# Questions at an Interface: A Binder for a VapC-Family Toxin

The target is a VapC-family toxin from a Brevundimonas species, the toxin half of a type II toxin-antitoxin system. The binder is a 65-residue minibinder.

Target sequence: MTEYVIDTSAVVAFLLNEPGGDAVAPFLASALLNSVNLTEVVTRLVRGGYDPMRAHYLGCKVIDHDTDLADRAGRLWTGTARLGLSLGDRACLALALREGLPILTGDRPWARLDIGVDVRLIR

Starting design: MKEELLKETIEQIIKALESMEKKLESAEEVLKGDPEYRGKSFNIIRLVAYFDIKQILENYKEKVQ

Predicted structure:
């Protein structure tokens, strides 16, 4: 079973039935999710009028964005700034790089990253 | 008014079930050789679809009061 670090766009595509959400479904139970990205998922659910409890049924391993990951994410600025990636995006990337795992994402520009992460697109 | 709201609610439920079916098909194909994770994925997919439909019905109930 391939383990992925999953980003906010892929989780939202699954939860809100956006394009590519069906491609995410097989990987949720084995996926890692940075707690910053969980914040973004919960925010999207609240803003959309959905019950945020949905974020608790993903089956993912939620990884706390601690001091180590925060430092790693900050150091990614140089390799990611040209794509305009957010703090949450860099948090996701930092987790993937630390764990040596590929990322599952719906954000096509991530495929152009040259920072040592394997990116798999859902759409 | 009530007729249109009911029609919209039924359409939302149908779409939720179709989305669930696509997710189950994807998990069945990808996890064909991994029954443990296939079972976990099925449970997640069904649970999320259950809550989708429950919210659609709760929204309808509030609007018809």
């Amino acid at each position: 079973m391939t383990e992925y670090v999953i980003d906010t766009s892929a989780v939202v595509a699954f939860l809100l039935n956006e394009p590519g959400g069906d491609a995410v479904a097989p990987f949720l139970a084995s996926a890692l999710l940075n707690s910053v990205n969980l914040t973004e998922v919960v925010t999207r659910l609240v803003r959309g009028g959905y019950d945020p409890m949905r974020a608790h049924y993903l089956g993912c391993k939620v990884i706390d964005h601690d001091t180590d990951l925060a430092d790693r994410a900050g150091r990614l600025w140089t390799g990611t700034a040209r794509l305009g990636l957010s703090l949450g995006d860099r948090a996701c990337l930092a987790l993937a790089l630390r764990e040596g795992l590929p990322i599952l994402t719906g954000d096509r520009p991530w495929a152009r990253l040259d920072i040592g992460v394997d990116v798999r697109l859902i759409r | 008014m009530k007729e249109e709201l009911l029609k919209e609610t039924i359409e939302q439920i149908i779409k939720a079930l179709e989305s669930m079916e696509k997710k189950l098909e994807s998990a069945e194909e990808v996890l064909k050789g991994d029954p443990e994770y296939r079972g976990k994925s099925f449970n997640i997919i069904r649970l999320v679809a259950y809550f989708d439909i429950k919210q659609i019905l709760e929204n309808y109930k509030e609007k018809v009061q």

The site on the target combines helices and loops. Phe14 and Leu15 offer nonpolar surface, as does the stretch from Ala25 to Ala29. Asp22 brings negative charge and Arg54 positive charge. Met1, Asn17 and the loops around Tyr50 and Tyr57 complete it. The binder meets this surface with two helices and the loop between them.

Nothing here is measured: the structures are modelled, and "better" or "worse" reports how a structure prediction model rates each variant's interface. Each design is compared with the baseline, the best so far, and replaces it only if predicted to be better.

## Lys23Glu/Ser41Thr

Q: In the binder's first helix, Lys23 packs on the target's Phe14, Asp22 and Ala25, and hydrogen-bonds to Asn17 and the backbone of Phe14. In the second helix, Ser41 hydrogen-bonds to the backbone of Pro26. Is Lys23Glu/Ser41Thr a gain-of-binding variant?

A: No, the prediction is a large loss. Glu23 keeps the packing but neither hydrogen bond, and Thr41 only packs on Pro26. A likely contributor is charge: Glu23 sits against the target's Asp22, negative beside negative.

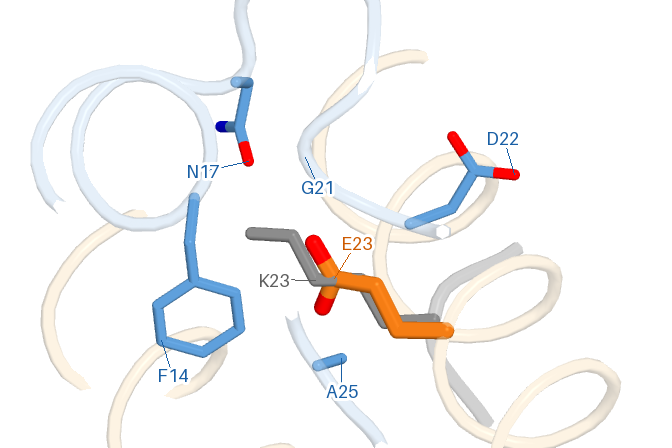
Close-up of Lys23Glu near target residues Phe14, Asn17, Asp22 and Ala25, with the old side chain gray, the new one orange and the target's residues blue. Here and below, any dashes link polar atoms that lie close in one sampled model; some don't hold up in repeat predictions, and the text doesn't count them.

## Ser26Ile/Leu31Ile/Phe51Trp

Q: Binder Ser26 packs on the target's Asp22 and hydrogen-bonds to its backbone. Leu31, in the loop, packs on Met1 and Pro26, and Phe51 packs on Tyr57. In which direction does this triple mutation push binding?

A: Sharply downward, by prediction. The model can't place the new side chains reliably, so their contacts stay unknown. Ile26 cannot make the side-chain hydrogen bond that Ser26 made, which may contribute, but the three mutations can't be separated.

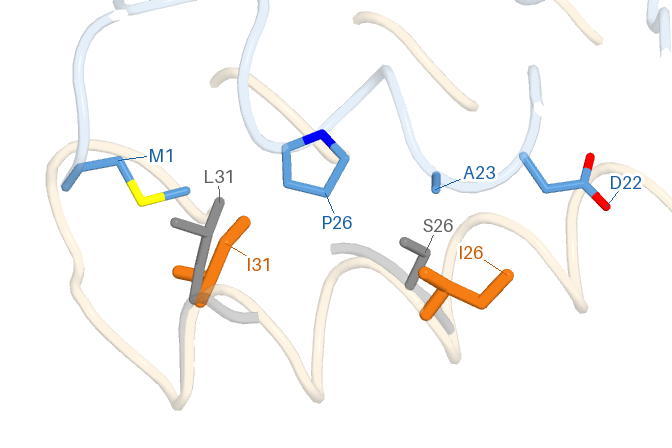
Close-up of Ser26Ile and Leu31Ile near target residues Met1, Asp22, Ala23 and Pro26.

## Leu31Phe/Tyr37Asn

Q: Leu31 packs on the target's Met1 and Pro26. Tyr37, at the start of the binder's second helix, packs on Met1, Ala29 and Ser30. How does Leu31Phe/Tyr37Asn compare with the baseline?

A: It probably underperforms by a wide margin. Again the modelled pose is too uncertain to show what replaces the old contacts. Asn37 is smaller and more polar than tyrosine, so lost packing is a plausible part of the cost.

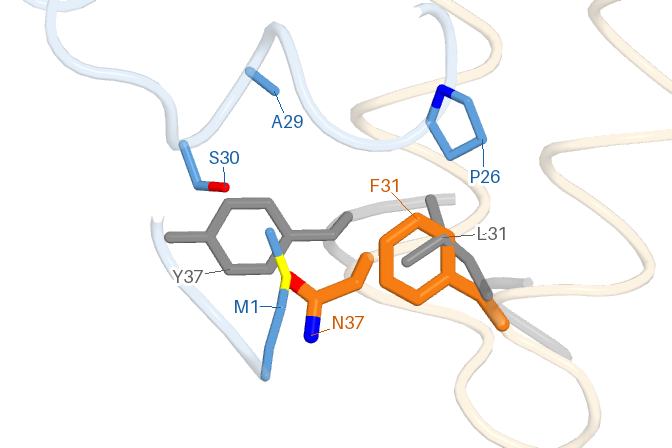
Close-up of Tyr37Asn and Leu31Phe near target residues Met1, Pro26, Ala29 and Ser30.

## Lys40Ala/Phe51Tyr/Asp52Asn

Q: Three second-helix residues change together. Lys40 packs on the target's Ala29, Phe51 packs on Tyr57, and Asp52 forms a salt bridge with Arg54. If we drop this design from the panel, do we miss a better binder?

A: No, drop it; binding is predicted to fall steeply. Ala40 hardly reaches Ala29, while Tyr51 still packs on Tyr57. Asn52 packs on Arg54 and hydrogen-bonds to it, but has no charge to offer, so the lost salt bridge is one likely factor among three mutations.

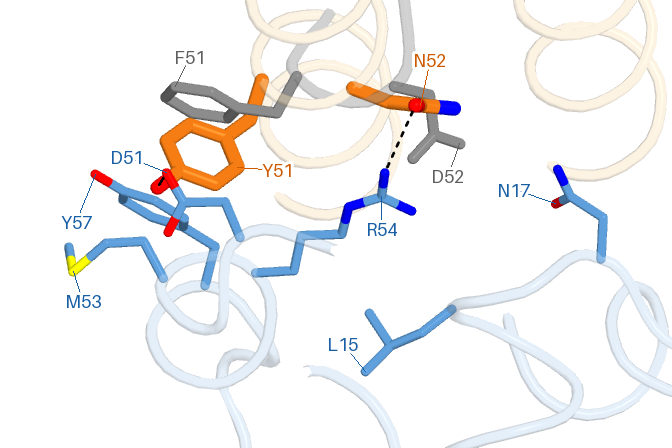
Close-up of Phe51Tyr and Asp52Asn near target residues Asn17, Asp51, Arg54 and Tyr57.

## Lys23Arg/Phe51Leu

Q: Lys23 packs on the target's Phe14, Asp22 and Ala25, with hydrogen bonds to Asn17 and the backbone of Phe14. Phe51 packs on Tyr57. Is Lys23Arg/Phe51Leu a step backward?

A: Yes, and a large one, by prediction. Yet Arg23 keeps every old contact and adds a salt bridge with Asp22. Leu51 packs on Arg54 and Tyr57, and its backbone hydrogen-bonds to Arg54. Elsewhere, the binder's Ser19 and Ser26 lose their contacts with Asn17 and Asp22, which may matter, though the contacts don't settle the cause.

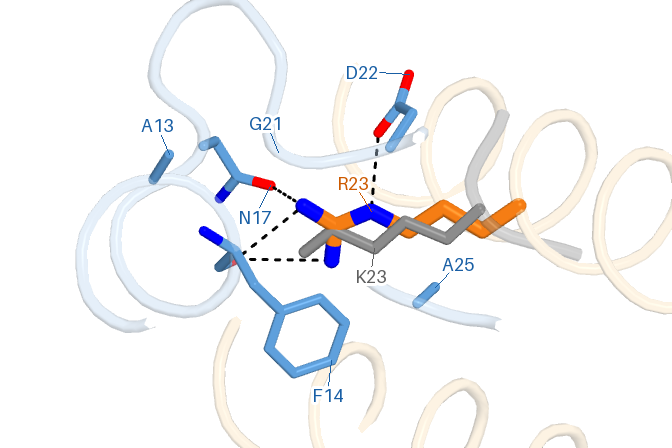
Close-up of Lys23Arg near target residues Phe14, Asn17, Asp22 and Ala25.

## Lys40Asp/Phe51Gln

Q: Lys40 packs on the target's Ala29, and Phe51 on Tyr57. Does Lys40Asp/Phe51Gln count as gaining binding?

A: No, the model expects a heavy loss. Asp40 makes only slight contact with Ala29, and Gln51 does little more with Arg54 and Tyr57. Tyr37 gains contacts with Pro26, and Asp52 a hydrogen bond to Asn17, but Leu31 loses its packing on Met1 and Pro26. Trading an aromatic ring for a polar chain beside Tyr57 probably hurts.

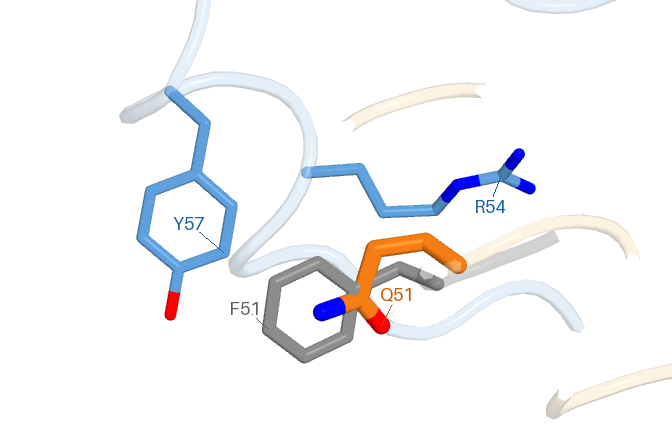
Close-up of Phe51Gln near target residues Arg54 and Tyr57.

## Leu47His/Asp52Met

Q: Leu47 packs on the target's Tyr57, and Asp52 holds its salt bridge with Arg54. Which way does Leu47His/Asp52Met move binding?

A: Far down, according to the prediction, with no dependable pose to show the new contacts. Met52 carries no charge, so it cannot keep the salt bridge with Arg54; that is a reasonable suspect, though His47 changes at the same time.

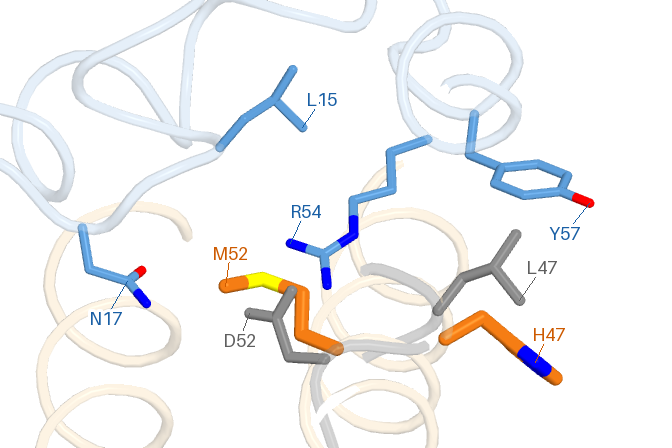
Close-up of Leu47His and Asp52Met, laid onto the earlier design's pose, near target residues Leu15, Asn17, Arg54 and Tyr57.

## Asp34Trp/Ser41Met

Q: Asp34, in the binder's loop, makes only marginal contact with the target's Met1. Ser41 hydrogen-bonds to the backbone of Pro26. How does Asp34Trp/Ser41Met fare against the baseline?

A: It probably underperforms, plainly though not drastically. Trp34 now packs on Met1, and Met41 on Ala25, Leu28 and Ala29. Against that, the Ser41 hydrogen bond is gone and Ile44 loses Ala29. More packing doesn't bring a better prediction here, and the contacts don't fully say why.

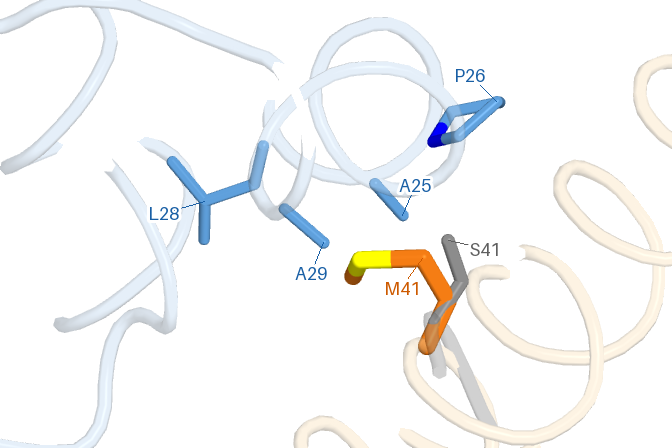
Close-up of Ser41Met near target residues Ala25, Pro26, Leu28 and Ala29.

## Ala27Gly/Tyr37Phe

Q: Ala27, in the first helix, lies at the edge of contact with the target's Pro26. Tyr37 packs on Met1, Ala29 and Ser30. Suppose we leave out Ala27Gly/Tyr37Phe: is a better binder lost?

A: No, leave it out; a large decline is predicted. The new contacts can't be read with confidence. Gly27 has even less side chain to offer Pro26, and Phe37 lacks tyrosine's hydroxyl. Either could contribute, and nothing separates them.

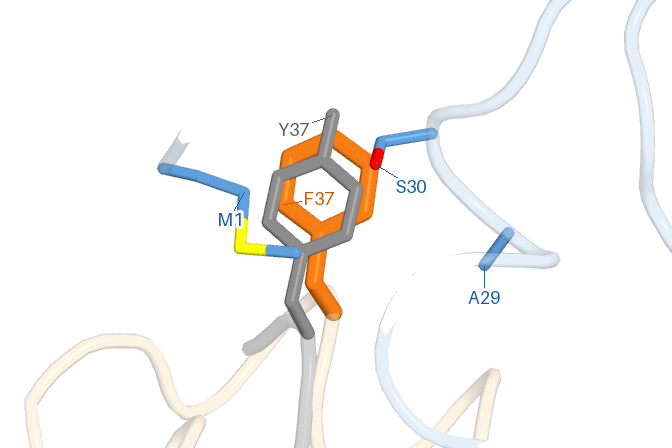
Close-up of Tyr37Phe near target residues Met1, Ala29 and Ser30.

## Leu31His/Ile45Val

Q: Leu31 packs on the target's Met1 and Pro26. Ile45, in the second helix, packs on Phe14 and Ala25. Would Leu31His/Ile45Val set this binder back?

A: No, the prediction is a clear step forward. His31 keeps both packing contacts and adds a hydrogen bond to the backbone of Pro26. The smaller Val45 still packs on Phe14 but gives up Ala25. The polar reach of His31 is a likely help, though the pair is tested only together. Both mutations enter the baseline.

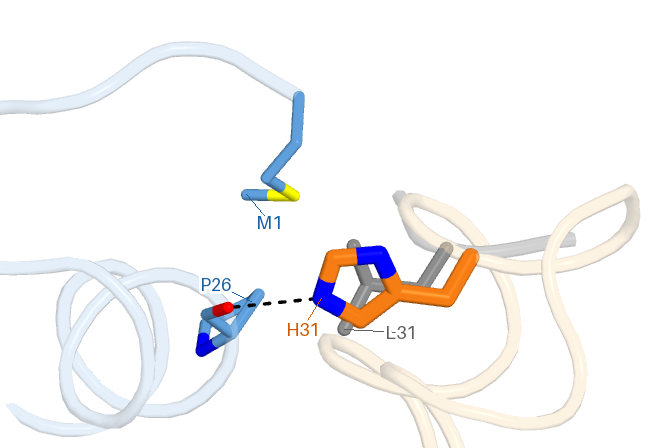
Close-up of Leu31His near target residues Met1 and Pro26.

## Ile44Asp/Gln55Trp

Q: In the new baseline, Ile44 packs on the target's Phe14, Leu28, Ala29, Leu58 and Gly59. Gln55 packs on Tyr50 and hydrogen-bonds to Arg54 and the backbones of Gly49 and Asp51. Does Ile44Asp/Gln55Trp gain binding?

A: No, it is predicted to lose a great deal. Asp44 keeps Phe14 and Leu28 and hydrogen-bonds to the backbone of Gly59, but loses its packing on Ala29 and Leu58. Trp55 keeps only Tyr50 and the Gly49 bond. A charged side chain among nonpolar neighbours is the likeliest problem.

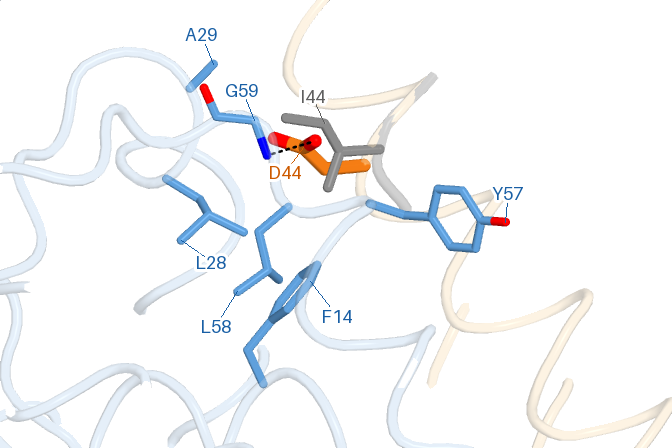
Close-up of Ile44Asp near target residues Phe14, Leu28, Ala29, Leu58 and Gly59.

## Lys23Tyr/Tyr37Trp

Q: Lys23 packs on the target's Phe14, Asp22 and Ala25, and hydrogen-bonds to Asn17 and the backbone of Phe14. Tyr37 packs on Met1, Ala29 and Ser30. Where does Lys23Tyr/Tyr37Trp send binding?

A: Well below the baseline, by prediction. The model settles on no reliable pose. Tyr23 lacks lysine's positive charge beside Asp22, a possible cost, but Trp37 may share the blame.

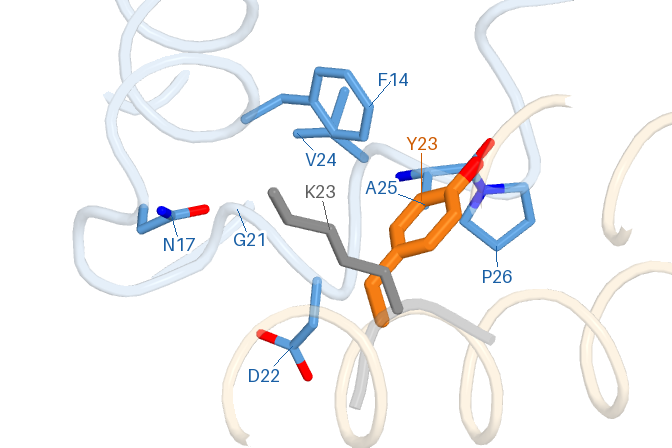
Close-up of Lys23Tyr, laid onto the earlier design's pose, near target residues Phe14, Asn17, Asp22 and Ala25.

## Val30Ala/His31Tyr/Ile44Arg

Q: Val30 packs on the target's Pro26 and Phe27. His31 packs on Met1 and Pro26 and hydrogen-bonds to Pro26's backbone. Ile44 packs on Phe14, Leu28, Ala29, Leu58 and Gly59. How does Val30Ala/His31Tyr/Ile44Arg measure up?

A: It probably falls far short of the baseline. The pose is too doubtful to list new contacts. Arg44 places a charge where the surroundings are mostly nonpolar, which likely costs binding, but three mutations share this result.

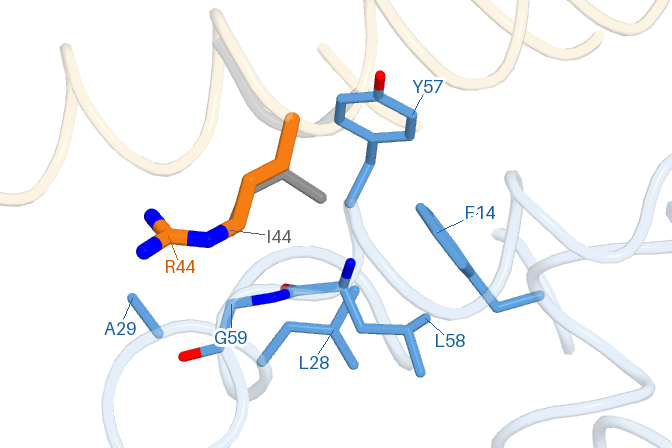
Close-up of Ile44Arg near target residues Phe14, Leu28, Ala29, Leu58 and Gly59.

## Val45Leu/Asp52Val

Q: Val45 packs on the target's Phe14, and Asp52 forms a salt bridge with Arg54. Is there a better binder to miss if we skip Val45Leu/Asp52Val?

A: No, skip it; the predicted drop is large. The new side chains have no trustworthy placement. Val52 cannot pair with Arg54's charge, the more obvious of two possible causes.

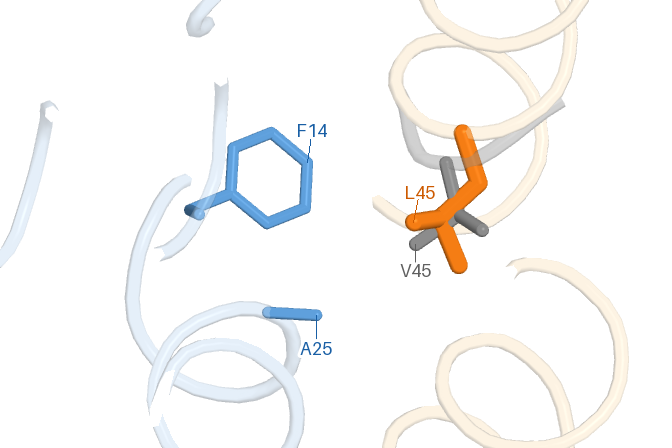
Close-up of Val45Leu near target residues Phe14 and Ala25.

## Lys40Ala/Phe51Gln

Q: Lys40 packs on the target's Ala29, and Phe51 on Tyr57. Is Lys40Ala/Phe51Gln a backward step?

A: Yes, binding is predicted to worsen greatly. No confident contacts emerge for either new residue. Gln51 again removes an aromatic ring beside Tyr57, a likely cost, though Ala40 changes too.

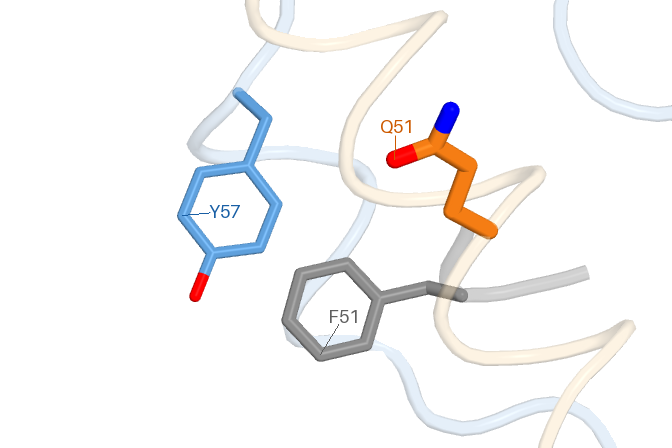
Close-up of Phe51Gln, laid onto the earlier design's pose, near target residue Tyr57.

## Lys22Arg/Val48Asn

Q: Lys22, in the first helix, just grazes the target's Asp22. Val48, in the second, packs on Phe14 and Leu15. Should Lys22Arg/Val48Asn be considered a gain of binding?

A: Yes, a clear gain is predicted. Arg22 forms a salt bridge with Asp22, as does neighbouring Lys23. Asn48 keeps its packing and adds hydrogen bonds to Arg54 and the backbones of Phe14 and Leu15. Some contacts vanish, including Lys23's bond to Phe14's backbone, but the added charge pairing and polar contacts plausibly outweigh them. Both mutations join the baseline.

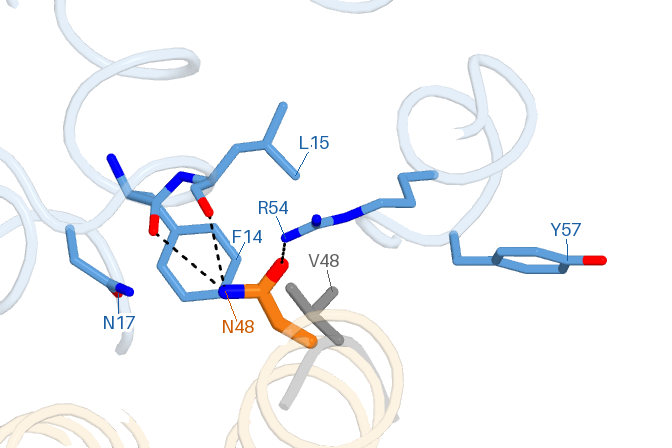
Close-up of Val48Asn near target residues Phe14, Leu15, Asn17 and Arg54.

## Ala27Val/Leu47Thr/Gln55His

Q: Ala27 packs on the target's Pro26 and Leu47 on Tyr57, while Gln55 only skims Gly49, Tyr50 and Asp51. In which direction does Ala27Val/Leu47Thr/Gln55His push binding?

A: Upward, by a clear predicted margin. Val27 packs on Ala25 as well as Pro26, Thr47 stays on Tyr57, and His55 now packs on Tyr50. Lys40 loses Ala29 and Ser41 its hydrogen bond to Pro26's backbone, evidently without spoiling the result. Larger or aromatic side chains at 27 and 55 probably help, but no variant isolates them. All three mutations are kept.

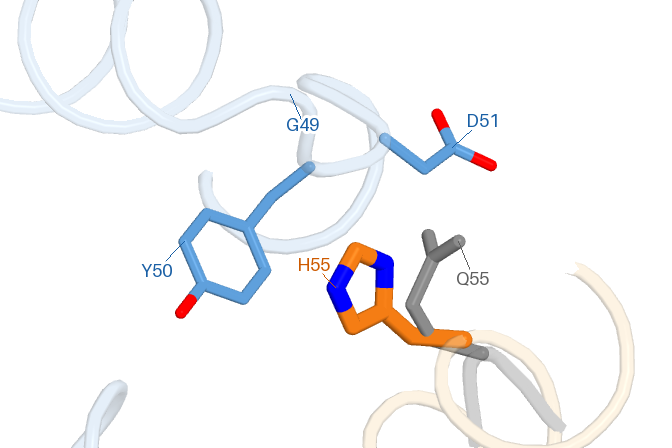
Close-up of Gln55His near target residues Gly49, Tyr50 and Asp51.

## The best design

This last design is the best overall, predicted to be far better than the start. It carries Lys22Arg, Ala27Val, Leu31His, Ile45Val, Leu47Thr, Val48Asn and Gln55His.

Final design: MKEELLKETIEQIIKALESMERKLESVEEVHKGDPEYRGKSFNIVRTNAYFDIKHILENYKEKVQ

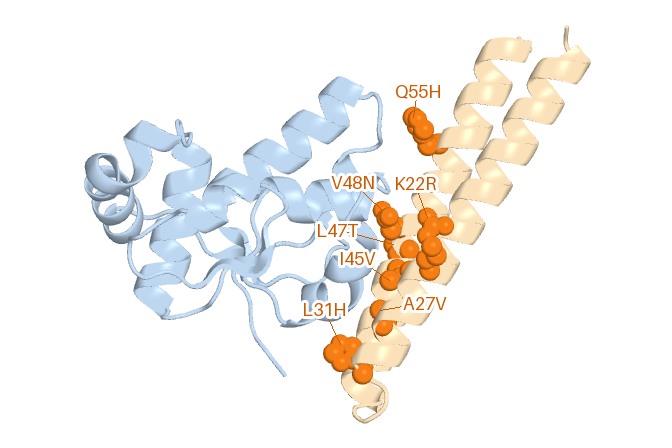
The whole final complex, with the target pale blue, the binder pale orange and the side chains that differ from the start as orange spheres.

## What this target wants from a binder

The predictions favor positive charge at binder positions 22 and 23, facing the target's Asp22. Glutamate at 23 does badly; so do arginine and tyrosine there, though always with a partner mutation.

Along Pro26, they favor compact nonpolar residues at 27 and 30, and histidine at 31, where isoleucine, phenylalanine and tyrosine all appear in losing designs. Tyrosine suits 37: asparagine, phenylalanine and tryptophan each coincide with a large loss.

In the second helix, position 44 wants a nonpolar side chain, and both charged replacements fare poorly. Valine serves at 45, and asparagine at 48 can pack and hydrogen-bond at once. Near Tyr57 and Arg54, the predictions favor keeping Phe51 and the negative charge of Asp52, since every design that changes either one loses. Threonine at 47 and histidine at 55 belong to the best design.

Avoid, then, negative charge near Asp22, charge at position 44 and the loss of Asp52's charge. The contacts of Lys40 and Ser41 seem less essential, since the best design lacks them. Most mutations were tested in company, so treat each lesson as a lead, not a proof.